User: The target is a hemerythrin-like domain-containing protein from Rhodospirillales.

Target sequence: MTGTIIWRDDMSVGNSDLDHQHRRLIDTANMVRGLSGDEDAEIIQAALDEVVEYILHHLDFEEDLLAKNSYKGLIEHKKKHEFFRECVQTIYANKSIATSKMLSDTMDRLIDHIMNDDKEYICCL

Starting minibinder: MSLKEIFSELVDILIELLEKASNNKEAKRKVIRLLKRLMYKVGDPDFNEKVYDRIEKVVEEIQQ

Predicted structure:
């Protein structure tokens, strides 16, 4: 997938904290897409450190919020998050060989999840 | 998206990591263990067999 991802109002899940975090994930995905394979390894690894930490934080925050609101789909939603969590943690454990493309692709798939799955919980927020 | 659809999108990323691991057999073992665990959670035998076929080919090439 290419091109800058632009926030649209139909991406909102109706919660300002989650919308803010989703916007930050989109901004981060756009920033990572701007990295070429030519950057210094230290720049790529620093980007990995920040991005992976934020992804894991966001997934935890969202799950906690959905639990507090008794979202019926929480178990299935957590299973989806576990796939992303495991993927990013494995890339991070191998960050010396990780590429900006791997991180960008992971971000793209997470944004697809946001666009397709996170709207299912709007009614509970 | 179903777990199968999410995993399908992530498989290419994880296989690329597996290929980049080169001579690091421990890193390859960790990635393969993760892939197998995720296949178990998906629980679709026909889909998982296709993913397994991709993993085995890469593992065999690496052992050569």
């Amino acid at each position: 997938m290419t091109g800058t991802i632009i926030w649209r109002d139909d991406m909102s899940v109706g919660n300002s904290d989650l919308d803010h975090q989703h916007r930050r994930l989109i901004d981060t995905a756009n920033m990572v897409r701007g990295l070429s394979g030519d950057e210094d390894a230290e720049i790529i690894q620093a980007a990995l450190d920040e991005v992976v930490e934020y992804i894991l934080h966001h997934l935890d925050f969202e799950e906690d919020l959905l639990a507090k609101n008794s979202y019926k789909g929480l178990i299935e939603h957590k299973k989806k998050h576990e796939f992303f969590r495991e993927c990013v943690q494995t890339i991070y454990a191998n960050k010396s060989i990780a590429t900006s493309k791997m991180l960008s692709d992971t971000m793209d798939r997470l944004i697809d999840h946001i666009m397709n799955d996170d709207k299912e919980y709007i009614c509970c927020l | 998206m179903s777990l199968k659809e999410i995993f399908s999108e992530l498989v290419d990323i994880l296989i690329e990591l597996l290929e980049k691991a080169s001579n690091n057999k421990e890193a390859k073992r960790k990635v393969i263990r993760l892939l197998k665990r995720l296949m178990y959670k998906v629980g679709d035998p026909d889909f998982n067999e296709k993913v397994y076929d991709r993993i085995e080919k890469v593992v065999e090439e690496i052992q050569q």

Expert: Every structure and every gain, loss or neutral effect described here is computed rather than measured.

User: Would the binder substitution I6Q be preferred over the starting design for engaging the target?

Expert: No, the start is predicted to bind far better. I6, in binder helix 1, rests against target K80, F83 and F84. Glutamine yields no reliable pose, probably because its polar amide suits the aromatic rings poorly.

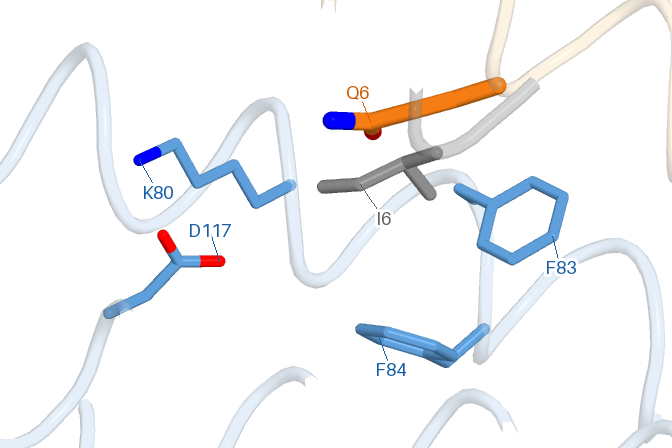
I6Q is shown with the old side chain gray, the new one orange, and target K80, F83, F84 and D117 blue. Dashes in these pictures mark polar contacts in a single prediction; a bond that most other predictions lack is treated as absent in the text.

User: Predict the outcome of L38I on complex formation.

Expert: It is predicted to be strongly disfavoured. L38, in binder helix 2, touches target F83. Isoleucine leaves the docking uncertain despite being similarly hydrophobic, suggesting that shape matters.

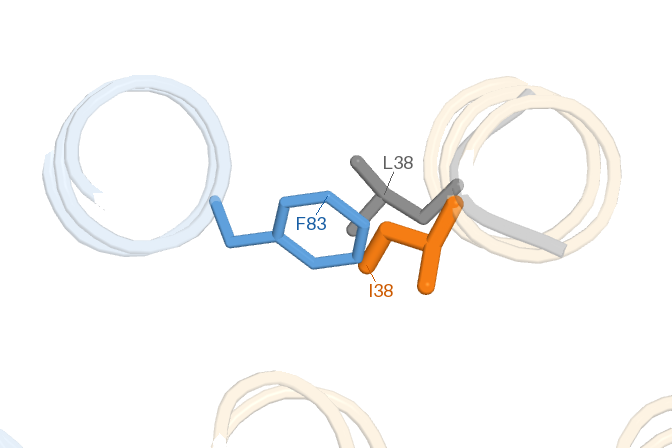
L38I is overlaid on the earlier pose beside target F83.

User: Does K41L strengthen, weaken or preserve binding, by your best estimate?

Expert: It weakens it greatly, by this estimate. Binder K41 also lies against target F83, and the leucine candidate cannot be placed reliably. Lysine's charged tip may matter alongside its hydrocarbon stem.

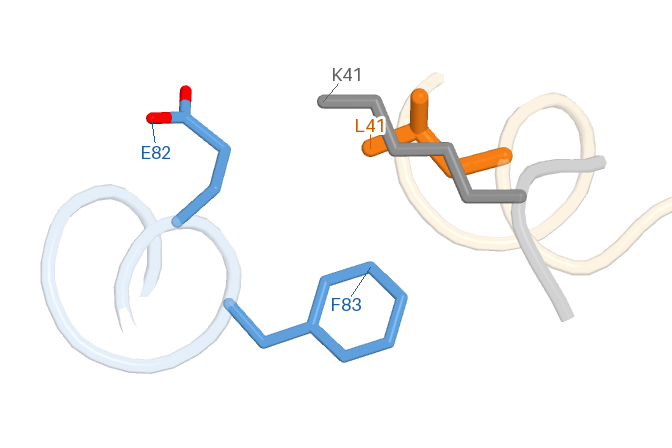
K41L appears with target E82 and F83.

User: Would L38Y be preferred over the best design so far?

Expert: No, the start is predicted to bind better. Tyrosine gives no dependable pose, perhaps because its ring fits against target F83 less well than leucine does.

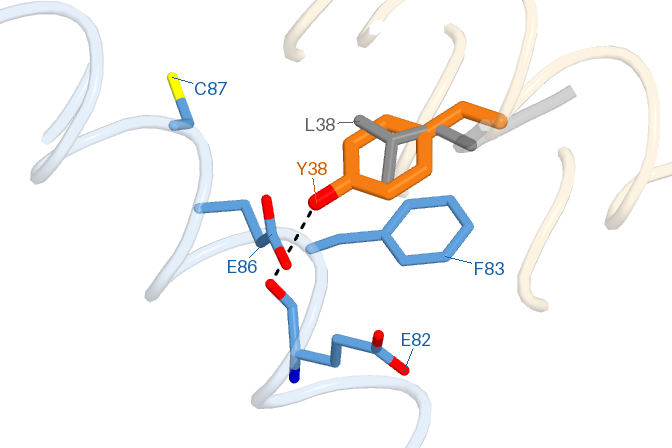
L38Y appears with target E82, F83, E86 and C87.

User: What does A27V do to complex formation?

Expert: Complex formation is predicted to be strongly disfavoured. A27, in binder helix 2, only grazes target N94, and the valine candidate's placement is uncertain. So faint a contact does not explain the loss.

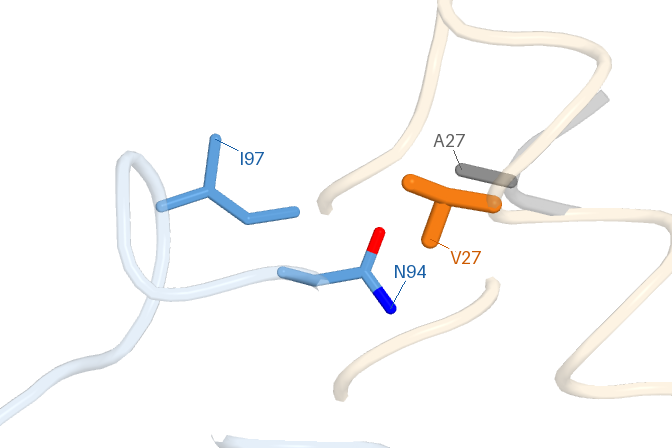
A27V is laid onto the earlier pose near target N94 and I97.

User: What is your estimate for binding with L3Q?

Expert: Much weaker, by this estimate. L3, early in binder helix 1, nestles against target K79, K80 and F83. Glutamine gives no trustworthy pose, plausibly because the lysine stems and the ring favour a nonpolar partner.

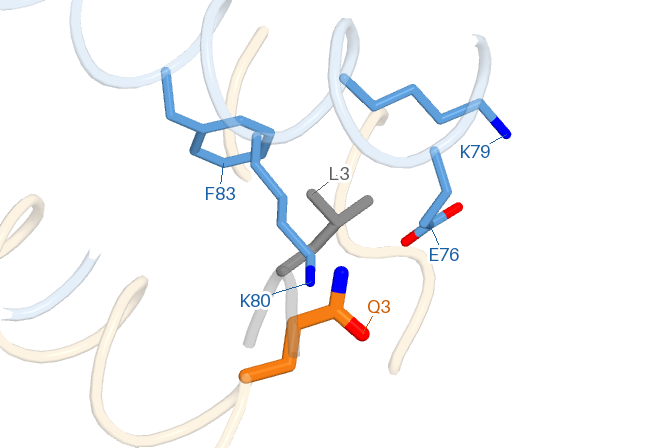
L3Q is overlaid on the earlier pose with target K79, K80 and F83.

User: Would a candidate with I13T, K20R and L34M be preferred?

Expert: No, the start is predicted to bind far better. Binder I13 meets target M102, D105 and T106; binder K20 meets target I97, T99 and M102; binder L34 meets target E86 and T90. The new arrangement is unresolved. Threonine may cover M102 less well, but no substitution is isolated.

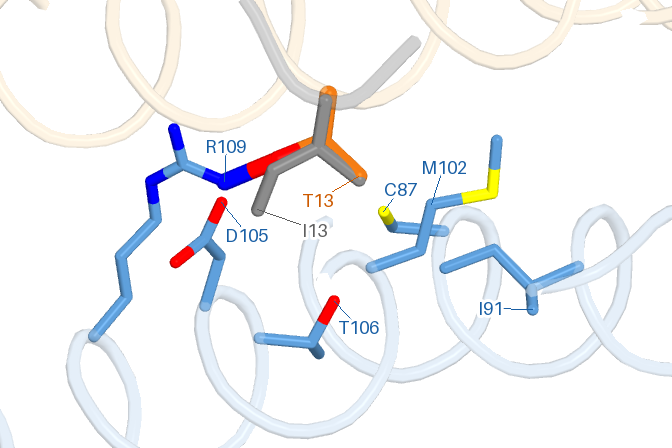
I13T appears with target residues including M102, D105 and T106.

User: Predict the effect of I6V, F7Y and E16M on complex formation.

Expert: It is predicted to be strongly disfavoured. Binder I6 and F7 both touch target F83, while binder E16 lies on target M102, near the like-charged D105. No reliable pose emerges. Altered packing around F83 could outweigh any relief of repulsion, though the effects cannot be separated.

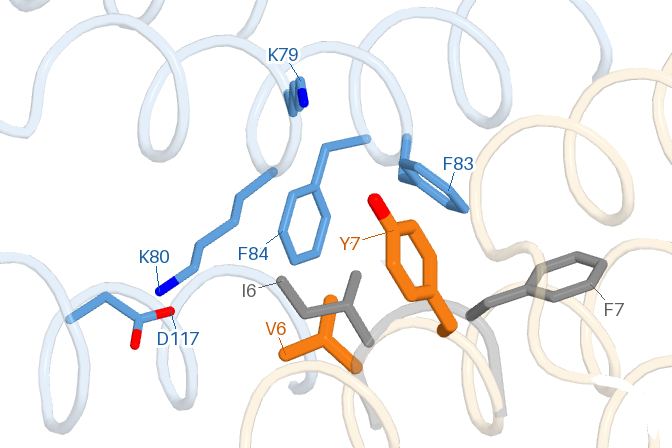
I6V and F7Y are laid onto the earlier pose near target K80, F83 and F84.

User: Does E9Q strengthen, weaken or preserve binding?

Expert: It is estimated to weaken it sharply. Binder E9 forms a salt bridge with target R109, though it also sits near target D112. Neutral glutamine leaves the docking uncertain, suggesting that the attraction outweighs the repulsion.

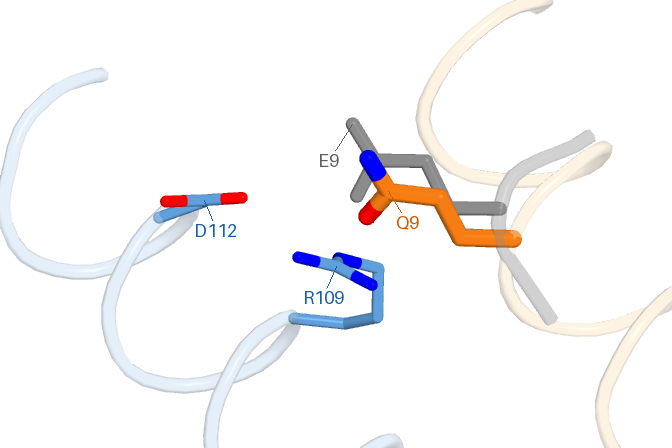
E9Q is overlaid on the earlier pose beside target R109 and D112.

User: Would L3I, E9R and L10M together be preferred?

Expert: No, the start is expected to bind far better. Binder L3 and L10 both contact target F83, and L10 also reaches target F84, C87 and R109. The candidate has no dependable placement. Its arginine may repel R109, but either packing change could also hurt.

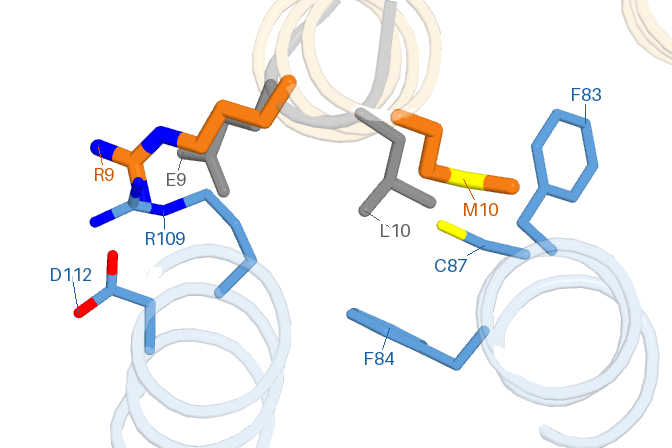
L10M and E9R are laid onto the earlier pose with target F83, F84, C87 and R109.

User: How does K41H affect complex formation?

Expert: Complex formation is predicted to be strongly disfavoured. Histidine, like leucine, gives no clear pose. Both are shorter than lysine and lack its dependable charge, which may matter where target F83 adjoins the acidic E82.

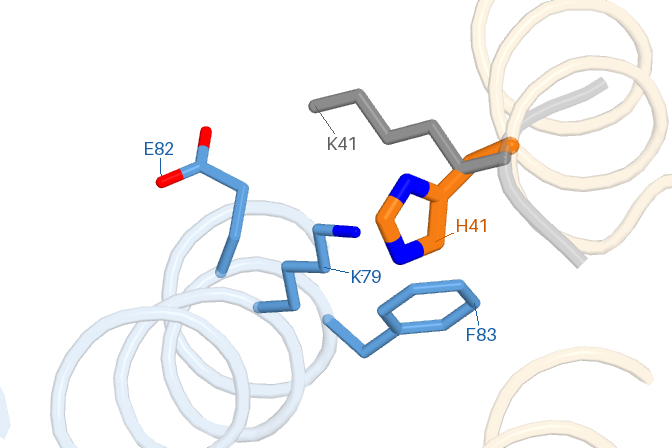
K41H is overlaid on the earlier pose near target K79, E82 and F83.

User: What is your estimate for binding with E16G?

Expert: Far weaker, by this estimate. Glycine removes the side chain that rests on target M102, and the docking becomes uncertain. Lost packing and a floppier binder helix 1 may cost more than removing the charge near target D105 saves.

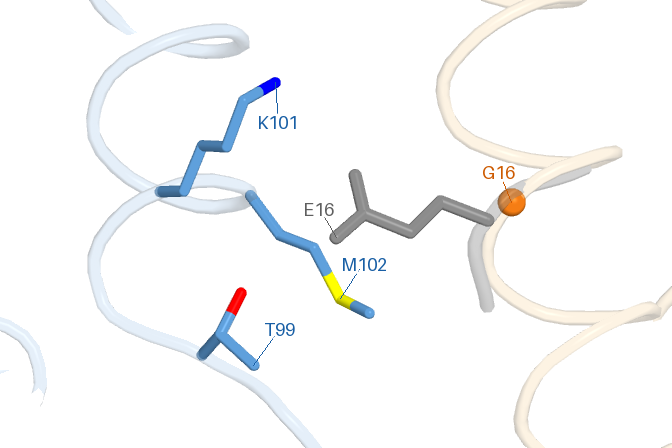
E16G is laid onto the earlier pose beside target T99, K101 and M102.

User: Would L3Q, L34M and R37N together be preferred?

Expert: No, the start is predicted to bind far better and remains the best design so far. Binder R37 forms a salt bridge with target E86, which binder L34 also touches. Asparagine cannot supply that charge, and no reliable pose emerges. However, L3Q alone already fares badly, so the bridge's importance is unclear.

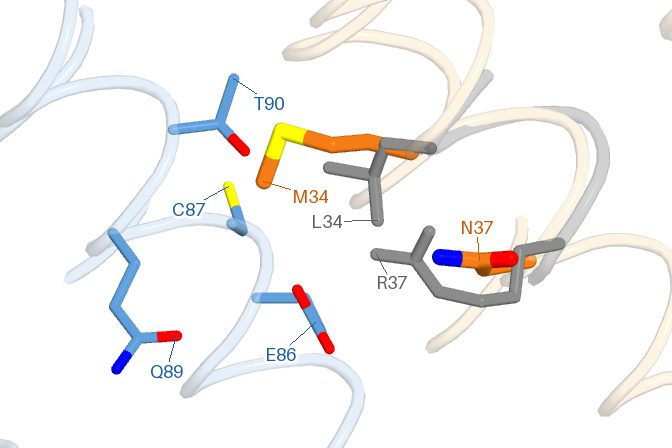
L34M and R37N are overlaid on the earlier pose near target E86 and T90.

User: Predict the outcome of V31I on complex formation.

Expert: It is predicted to be strongly favoured, making this the best design so far. V31, in binder helix 2, only brushes target T90. Isoleucine lightly touches both T90 and target N94, and binder L14 gains contact with T90. The extra carbon may improve packing at this edge, although these small changes hardly explain so large a gain.

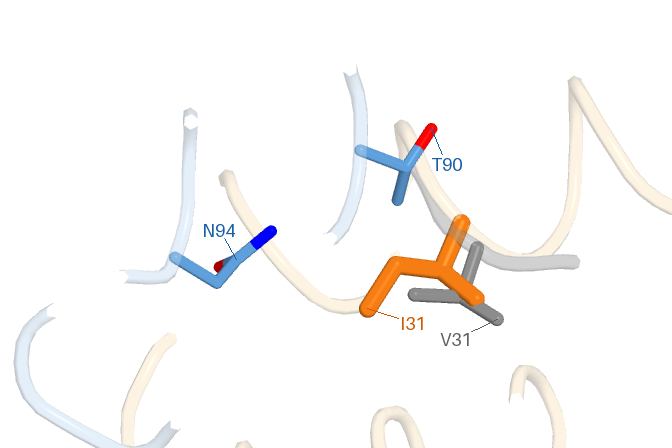
V31I appears with target T90 and N94.

User: With V31I carried forward, does I6Q strengthen, weaken or preserve binding?

Expert: It weakens it greatly, by this estimate. Packing against target K80, F83 and F84 again gives way to an uncertain pose, so this patch apparently still needs a hydrophobic partner.

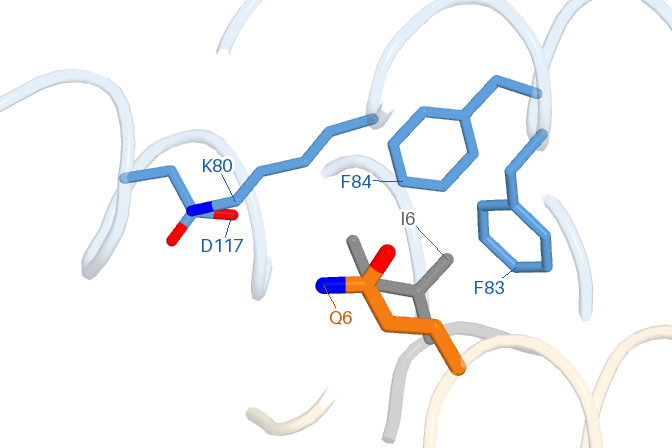
I6Q appears with target K80, F83, F84 and D117.

User: Would adding E9P, L10I and V42Q be preferred over V31I alone?

Expert: No, V31I alone is predicted to bind far better. Binder P9 touches target R109 without the salt bridge, and binder I10 keeps target F83, F84 and C87 but loses R109. Binder Q42 gives up valine's contact with F83. Binder L14 and K41 also lose target C87 and E82, respectively. Proline may distort helix 1, but the blame cannot be apportioned.

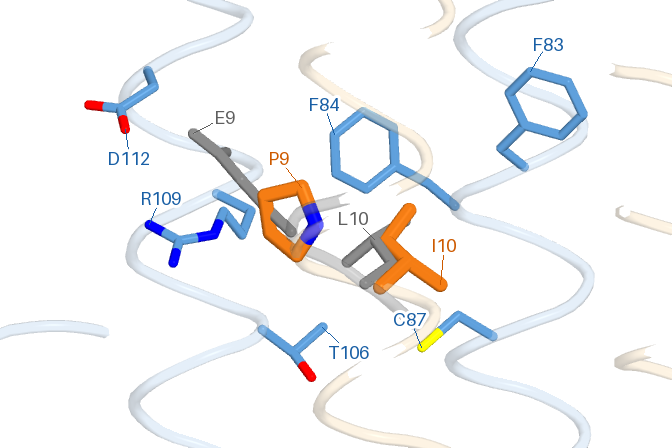
L10I and E9P appear with target F83, F84, C87 and R109.

User: Predict the outcome of adding K20N, L34A and V42L on complex formation.

Expert: It is predicted to be favoured, so these join V31I. Binder N20 keeps lysine's contact with target I97 and hydrogen-bonds to its backbone, while letting go of target T99 and M102. Binder A34 still meets target E86 and T90, and binder L42 still meets target F83.

Elsewhere, binder L17 gains target A98 and binder I31 settles against target N94, while binder M1 loses target N116 and binder E16 comes near the like-charged target D105. An amide may suit the loop's exposed backbone, but no single substitution can take the credit.

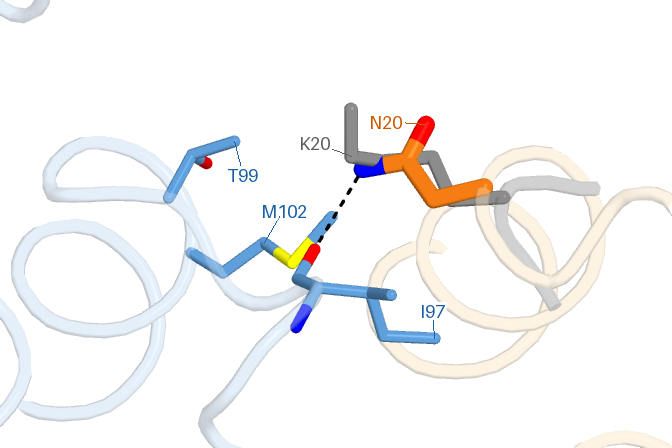
K20N appears with target I97, T99 and M102.

User: Which design is best overall?

Expert: The one carrying K20N, V31I, L34A and V42L, which has a confidently modelled interface and is predicted to bind far better than the start.

Final sequence: MSLKEIFSELVDILIELLENASNNKEAKRKIIRALKRLMYKLGDPDFNEKVYDRIEKVVEEIQQ

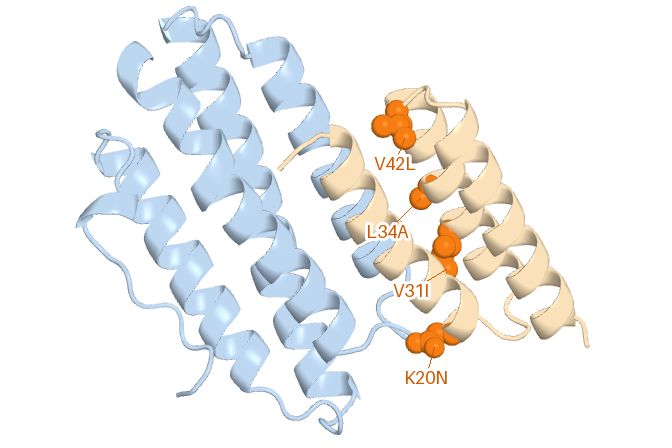
The whole final complex shows the target in pale blue, the binder in pale orange, and side chains that differ from the start as orange spheres.

User: What does this target want from a binder?

Expert: The predictions favour hydrophobic cover for the target's F83, F84 and C87 patch, supplied by binder L3, I6, F7, L10, L14, L38 and L42. Binder I13 and L17 extend that surface toward target M102. Isoleucine at binder position 31, beside target N94, is the only individually isolated gain, while N20, A34 and L42 are favoured as a set.

Around this core, they favour complementary charges: binder E9 beside target R109, although that salt bridge is absent from the final model, and binder R37 and K41 bridging to target E86 and E82, respectively.

They argue against glutamine at binder positions 3, 6 or 9, glycine at 16, valine at 27, and leucine or histidine at 41. At binder position 38, leucine is preferred to both isoleucine and tyrosine, so the surface around target F83 appears to need the right shape as well as nonpolar chemistry.